Designing a nanobody against a RelE/StbE family toxin

The target is an addiction module toxin of the RelE/StbE family, from Actinomycetes. The site combines a stretch of strand with a helical surface bearing both hydrophobic and charged side chains.

Target sequence: MKIIFDTQFQADLRRLLRENPSIKHELEDLIDSIYEFEEVPESYNPHQLSHPRGMYSGYWELHLQEGKFDVILIYNYRYNIPVIRFVRIGSHNNLFHNGHR

Starting nanobody: EVQLVESGGGLVQPGGSLRLSCAASGFSFSSVPSIGWVRRAPGKGEELVARIVPILESTSYADSVKGRFTISADISKNTAYLQMNSLRVEDTAVYYCAKGISPSRDSVSGFDYWGQGTLVTVSS

Backbone model:
Amino acid sequence: MKIIFDTQFQADLRRLLRENPSIKHELEDLIDSIYEFEEVPESYNPHQLSHPRGMYSGYWELHLQEGKFDVILIYNYRYNIPVIRFVRIGSHNNLFHNGHR
Amino acid sequence: EVQLVESGGGLVQPGGSLRLSCAASGFSFSSVPSIGWVRRAPGKGEELVARIVPILESTSYADSVKGRFTISADISKNTAYLQMNSLRVEDTAVYYCAKGISPSRDSVSGFDYWGQGTLVTVSS
Repeated sequence: MKIIFDTQFQADLRRLLRENPSIKHELEDLIDSIYEFEEVPESYNPHQLSHPRGMYSGYWELHLQEGKFDVILIYNYRYNIPVIRFVRIGSHNNLFHNGHR
Repeated sequence: EVQLVESGGGLVQPGGSLRLSCAASGFSFSSVPSIGWVRRAPGKGEELVARIVPILESTSYADSVKGRFTISADISKNTAYLQMNSLRVEDTAVYYCAKGISPSRDSVSGFDYWGQGTLVTVSS
């Protein structure tokens, strides 16, 4: 299993970490779990985005902070391909720019 | 092919400083789980000295070097660094740069590729 961190994800992460440093440790835990179990754990409530006109249709979303805060991570994953691509991280509002997921 | 090339070792007096570099190829720091510095002193086993997760800039240090050593990474140059300050005779070792298997593994067994090493000798 390989995790790819897109350039936009890296920029999003720098902004988020200035405002919410606790995300750093949670991302370490998430990444460790993905490498160990070769899947996103159900505790992050992963689900596929299916809005017909959404820019991330067919991508996946997981929730950080136990869903108590609007912190989501958008990723791309295809069955039987051992690559997960982290595309974006932040709030729904910031990531969808008035679009629906 | 994964390669890690260390440089910056040498002879230094106690209390001195050195900066080690590790240039990596065959993988990218933008996706690597972690990079570590492991040292092997004469007649001793291996000790993980420092670890960084480059994408998160999260770091971990052995108790023996906390406050004296600083690990850093430059993703754009695919290069990691170990700044070693206040060096002591017991820091004398071959220092290896290593690629980690996952972010949180803080043991030597958590590293699957190692460089050839660079010798650091701390002696008056």

Residues are numbered sequentially along each chain, not by an antibody scheme. All structures and binding effects here are computed predictions, not measurements, and may be mistaken.

At the start, the binder's CDR1 loop rests Pro33 on target Tyr35. In CDR2, Ile55 lies against target Phe5 and Gln10, Leu56 meets target Leu27 and Glu28, and Ser58 hydrogen-bonds to that glutamate. In CDR3, Pro103 sits on target Ile31 and Asp32, and Ser104 hydrogen-bonds to that aspartate. Each trial alters the working design, the best binder so far, and is judged against it.

Q: Would the Pro103Arg variant be a stronger or a weaker candidate for binding?

A: Weaker, the prediction suggests. Proline fits against target Ile31 and Asp32, whereas the arginine variant cannot be placed reliably. Its length may outweigh any attraction to the nearby acids.

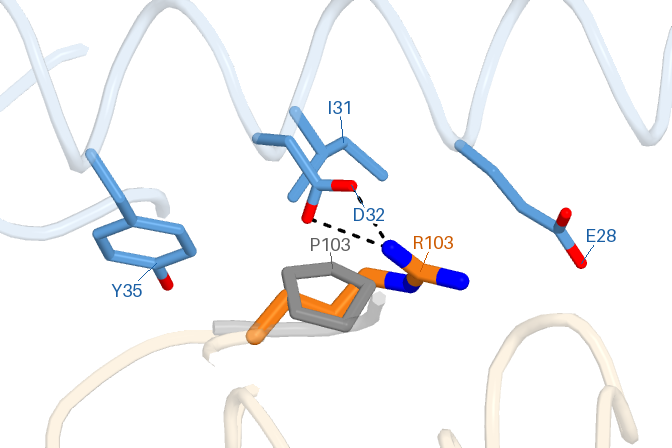
Pro103Arg, with the old side chain gray, the new one orange, and target Glu28, Ile31, Asp32 and Tyr35 blue. The close-ups each come from a single predicted structure, whose polar contacts are dashed; the text goes by what most predictions agree on, which may be fewer bonds.

Q: In which direction does Ser104Thr shift predicted affinity?

A: Neither; it is likely about unchanged. Threonine retains a hydroxyl and a hydrogen bond to target Asp32. Added packing there may offset the loss of serine's backbone bond. Ser104 stays.

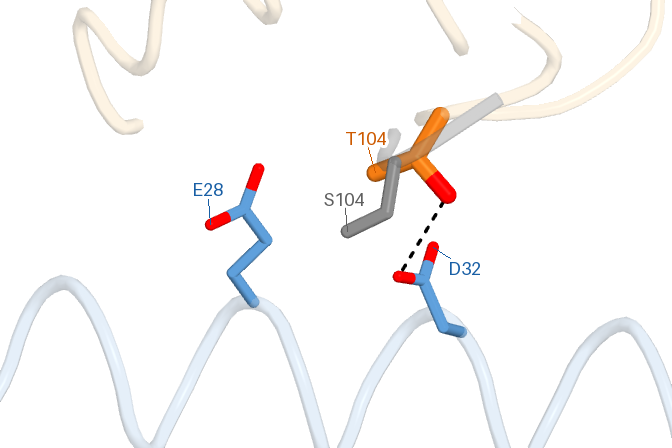
Ser104Thr beside target Glu28 and Asp32.

Q: In the model, does Ile55Val tighten or loosen the complex?

A: Neither, to any clear extent. The shorter valine gives up target Gln10 but still reaches Phe5, apparently the more important partner. Ile55 stays.

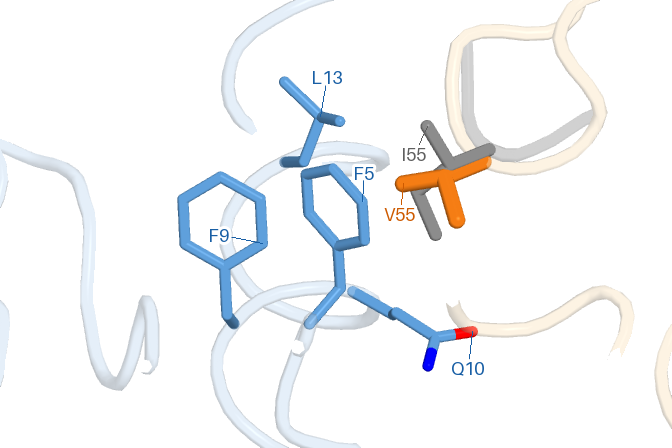
Ile55Val with target Phe5, Phe9, Gln10 and Leu13.

Q: Would Ser58Asp hurt the binder's grip?

A: Yes, it is predicted to weaken binding. Serine's hydrogen bond to target Glu28 gives way to an uncertain binding mode, plausibly because one negative charge now faces another.

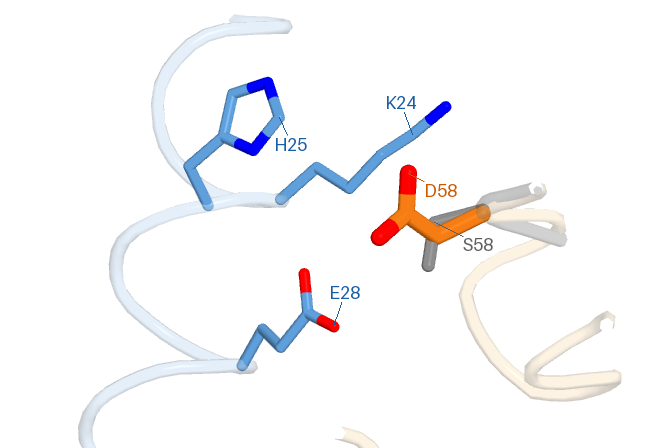
Ser58Asp with target Lys24, His25 and Glu28.

Q: Would Ser58Pro make a stronger or a weaker candidate?

A: Weaker, by prediction, and no dependable complex emerges. Proline has no hydroxyl to offer target Glu28, and its ring may also distort CDR2.

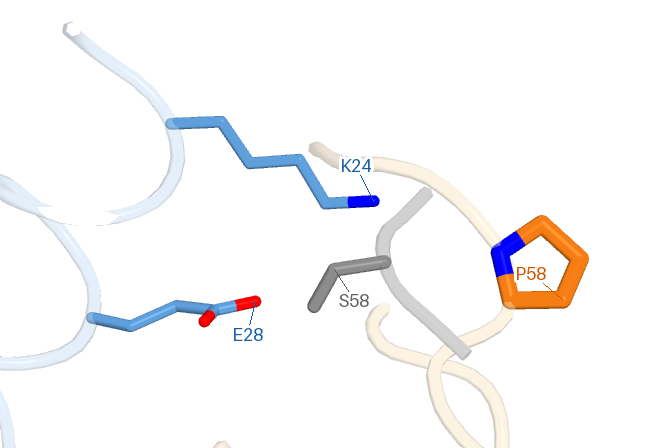
Ser58Pro near target Lys24 and Glu28.

Q: Which way does Ser58Asp+Pro103Thr move affinity?

A: Upward; predicted affinity rises, and both substitutions enter the working design. Thr103 keeps proline's packing, extends it to target Glu28, and hydrogen-bonds to that residue's backbone and to target Asp32. Asp58 loses serine's hydrogen bond and lies against target Lys24 and the like-charged Glu28. Elsewhere, the backbone of binder Ser31 bonds to target Tyr35, and binder Leu56 reaches target Leu13. Since Ser58Asp alone fares worse, threonine probably drives the gain, supplying hydrogen-bond donors that proline lacks.

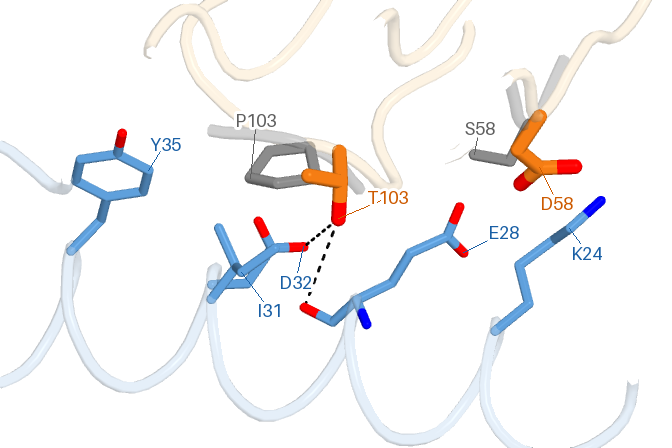
Ser58Asp+Pro103Thr with target Lys24, Glu28, Ile31, Asp32 and Tyr35.

Q: Does Ser104Gln tighten or loosen the modelled complex?

A: It tightens it, and is carried forward. Glutamine preserves the bonds to target Asp32, adds one to Asp29 and leans on Glu28. Its longer polar side chain seems suited to spanning this acidic patch.

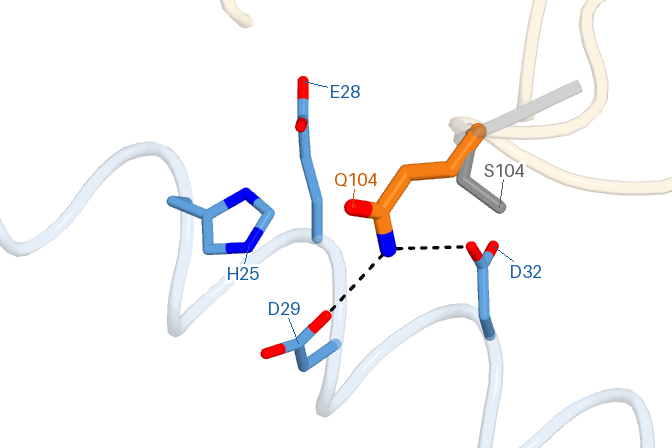
Ser104Gln with target His25, Glu28, Asp29 and Asp32.

Q: Would Ser31Ala+Ile101Thr hurt the binder's grip?

A: No, predicted binding holds about steady. Binder residue 31 bonds to target Tyr35 through its backbone, which alanine can do too. In CDR3, Ile101 only grazes that tyrosine, so threonine's lack of a lasting contact probably costs little. Neither substitution is kept.

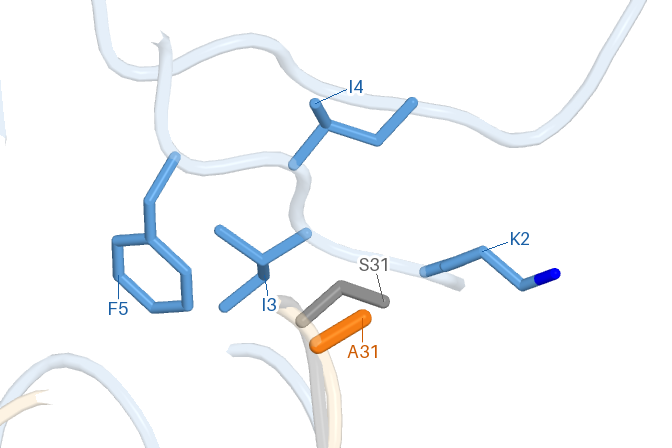
Ser31Ala beside target Lys2, Ile3, Ile4 and Phe5.

Q: Would the Ser30Ile variant be a stronger or a weaker candidate?

A: Stronger, the model suggests, and it becomes the working design. Either side chain at this CDR1 position merely brushes target Phe5 and Gln10, so local contacts do not explain the gain. The effect may be indirect: binder Ile55 gains target Leu13, and binder Ser102 bonds to target Asp32. Meanwhile, binder Asp58 stops packing against target Glu28, and binder Gln104 loses its backbone bond.

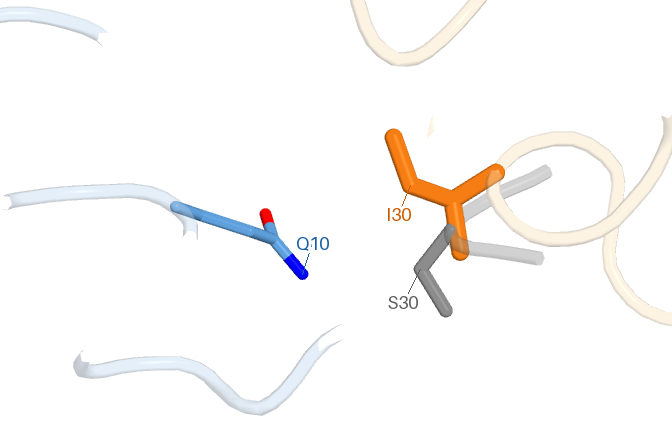
Ser30Ile near target Gln10.

Q: In which direction does Leu56Arg shift affinity?

A: Downward; predicted affinity drops sharply. Leucine lies against target Lys24 and Glu28. With arginine the binder sits differently, and the new side chain meets target Ile31 and Tyr35 and forms a salt bridge with Asp32. That charge pair apparently cannot make up for the lost arrangement.

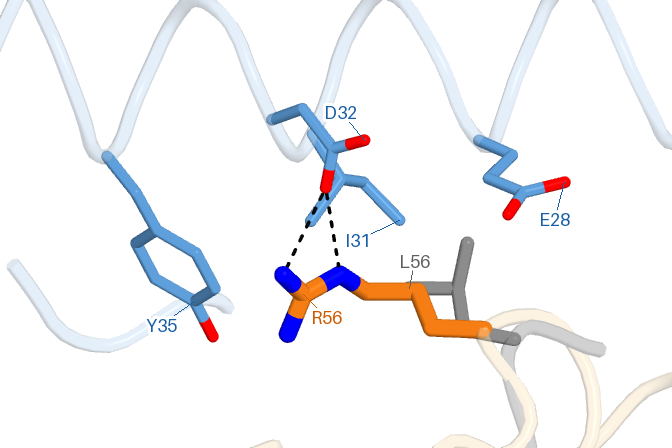
Leu56Arg with target Glu28, Ile31, Asp32 and Tyr35, the old binder laid onto the new pose.

Q: In the model, does Ser31Asp tighten or loosen the complex?

A: It tightens it, and joins the working design. Serine by now bonds to the backbone of target Ile3 and, through its own backbone, to target Tyr35. Aspartate instead rests on target Ile4 and bonds to the backbone of Phe5. Its carboxylate may anchor CDR1 better by accepting a hydrogen bond from the strand.

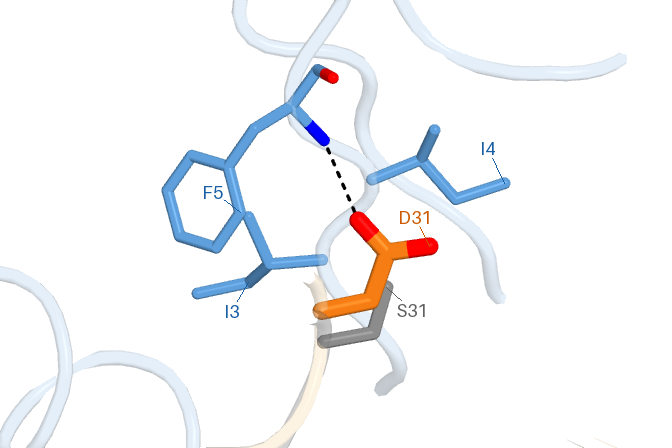
Ser31Asp alongside target Ile3, Ile4 and Phe5.

Q: Would Asp58Tyr hurt the binder's grip?

A: Yes, binding is expected to weaken greatly. Aspartate sits against target Lys24, whose positive charge may offset repulsion from Glu28. Tyrosine removes that pairing and may be too bulky, though the variant yields no trustworthy structure to check.

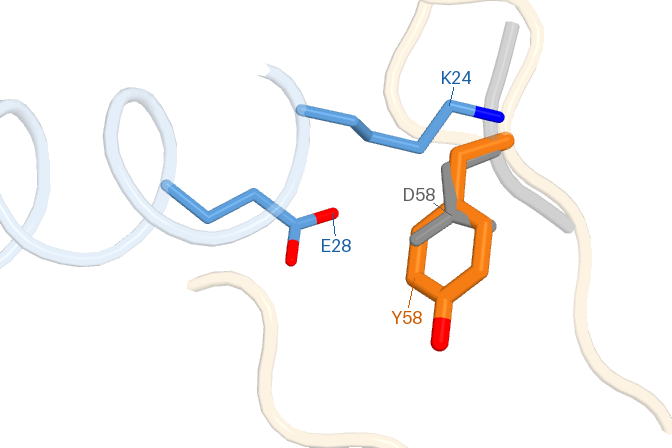
Asp58Tyr with target Lys24 and Glu28, the variant laid onto the earlier design's pose.

Q: Would Thr103Arg make a stronger or a weaker candidate?

A: Far weaker, by prediction, with no convincing placement. Threonine nestles among target Glu28, Ile31 and Asp32, both packing and hydrogen-bonding. Arginine's repeated poor showing here suggests limited room.

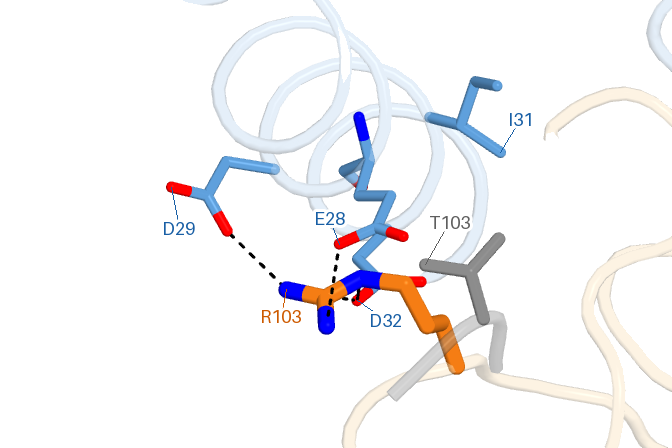
Thr103Arg with target Glu28, Asp29, Ile31 and Asp32.

Q: Which way does Ile30Thr move affinity?

A: Downward; computed affinity drops. Threonine, like isoleucine, only skims target Phe5 and Gln10, and now Ile3 as well. CDR2 gains some packing, but hydrogen bonds disappear from binder Asp31 to target Phe5 and from binder Ser102 to target Asp32. Again, position 30 seems to act indirectly.

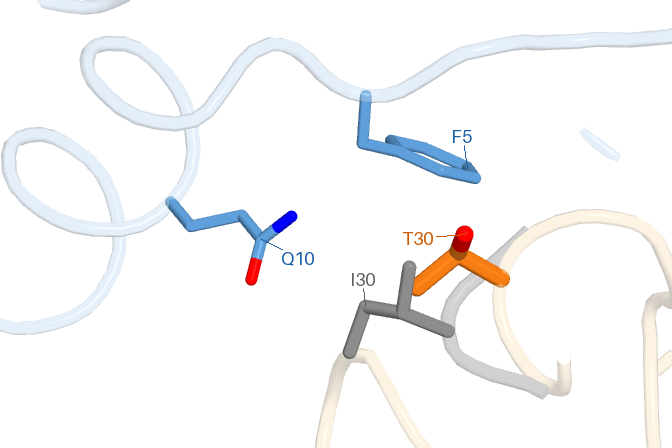
Ile30Thr near target Phe5 and Gln10.

Q: Does Ser102Glu tighten or loosen the modelled complex?

A: It loosens it severely, leaving the binder's position uncertain. Serine hydrogen-bonds to target Asp32, whereas the longer, negatively charged glutamate would probably repel it.

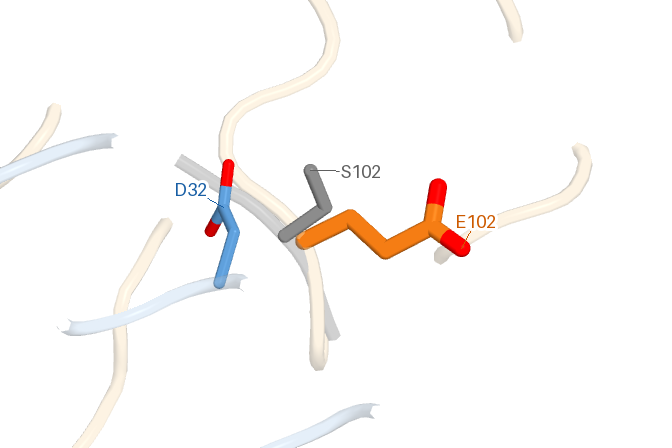
Ser102Glu with target Asp32, the variant laid onto the earlier design's pose.

Q: Would Pro33Trp hurt the binder's grip?

A: Yes, badly, according to the prediction. Proline's compact ring rests on target Tyr35, and no reliable fit is found with tryptophan. The large indole may crowd the interface, or CDR1 may need proline's rigidity.

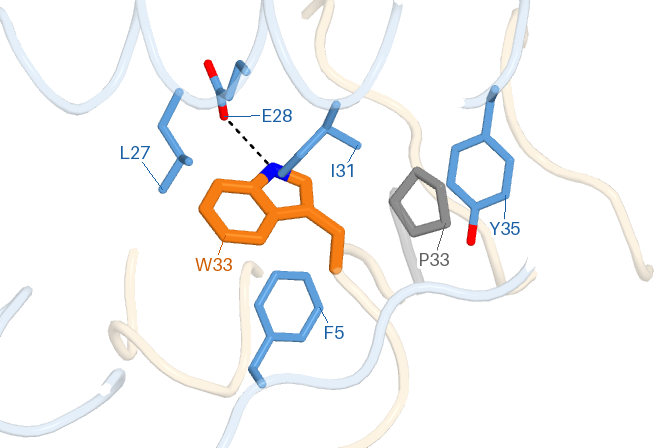
Pro33Trp with target Phe5, Leu27, Glu28, Ile31 and Tyr35.

Q: Would the Val53Gln variant be a stronger or a weaker candidate?

A: Much weaker, the model suggests. This CDR2 valine makes no lasting target contact, and the variant has no clear binding mode, so contacts offer no explanation. Valine may support the loop's shape.

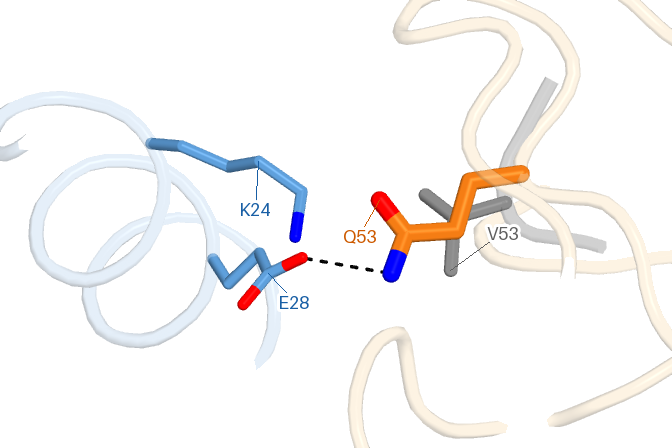
Val53Gln with target Lys24 and Glu28.

Q: In which direction does Leu56Phe shift affinity?

A: Upward; predicted affinity rises, and the substitution is kept. Phenylalanine retains leucine's contacts with target Lys24 and Glu28 and adds target Leu13, Leu17 and Leu27. The broad ring probably fills this hydrophobic patch more completely.

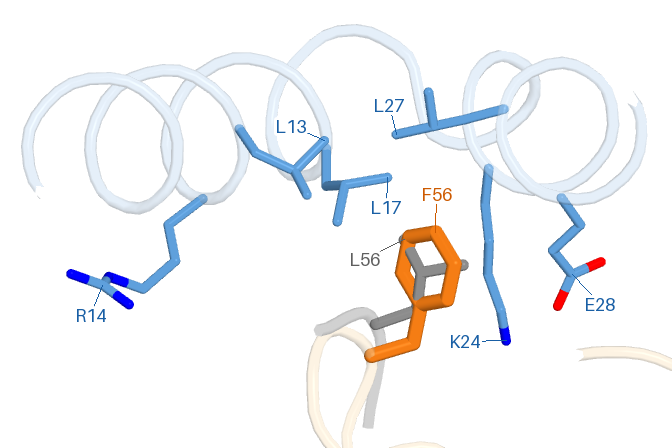
Leu56Phe with target Leu13, Arg14, Leu17, Lys24, Leu27 and Glu28.

Q: In the model, does Asp31Ile tighten or loosen the complex?

A: It loosens it greatly. Isoleucine lies against target Ile3 and Ile4 and restores the backbone bond to target Tyr35, but forfeits aspartate's bond to the Phe5 backbone. Binder Gln104 also loses its backbone bond to target Asp32, which the working design has regained. Extra packing seems a poor exchange for a polar link to the strand.

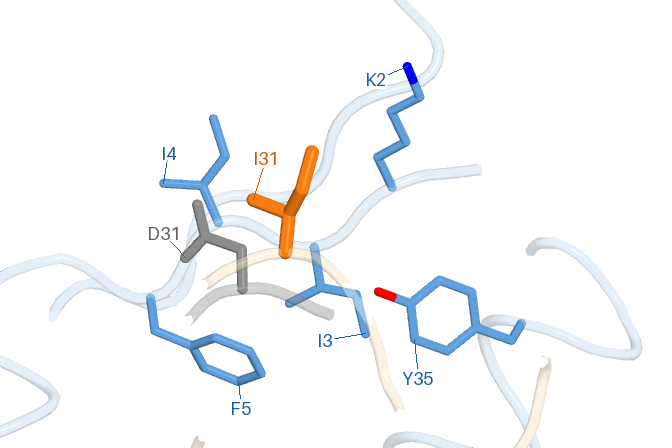
Asp31Ile with target Lys2, Ile3, Ile4, Phe5 and Tyr35.

The best design overall carries Ser30Ile+Ser31Asp+Leu56Phe+Ser58Asp+Pro103Thr+Ser104Gln. It is predicted to bind far better than the starting nanobody, and its interface is modelled with confidence.

Final sequence: EVQLVESGGGLVQPGGSLRLSCAASGFSFIDVPSIGWVRRAPGKGEELVARIVPIFEDTSYADSVKGRFTISADISKNTAYLQMNSLRVEDTAVYYCAKGISTQRDSVSGFDYWGQGTLVTVSS

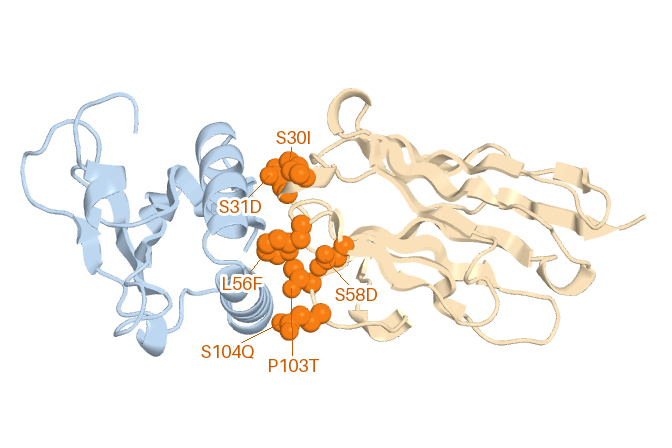
The whole final complex, with the target pale blue, the binder pale orange, and side chains that differ from the start as orange spheres.

So what does this target want? Facing its acidic Glu28, Asp29 and Asp32, the predictions favor neutral hydrogen-bond donors in CDR3: small Ser102, compact Thr103 and longer Gln104. Over its Phe5 and leucines, they favor hydrophobic CDR2 residues, with isoleucine or valine at 55 and phenylalanine at 56. In CDR1, they favor Asp31 bonding to the target's strand, Pro33 against target Tyr35, and Ile30 in an apparently supporting role. Binder Asp58 ends in a salt bridge with target Lys24, but is unfavorable when introduced alone.

On the binder, the predictions argue against arginine at 56 or 103 despite the acidic surface, glutamate at 102, large aromatics at 33 or 58, proline at 58 and isoleucine at 31. They also discourage polar replacements for Ile30 and Val53, which seem to matter even with little or no contact with the target.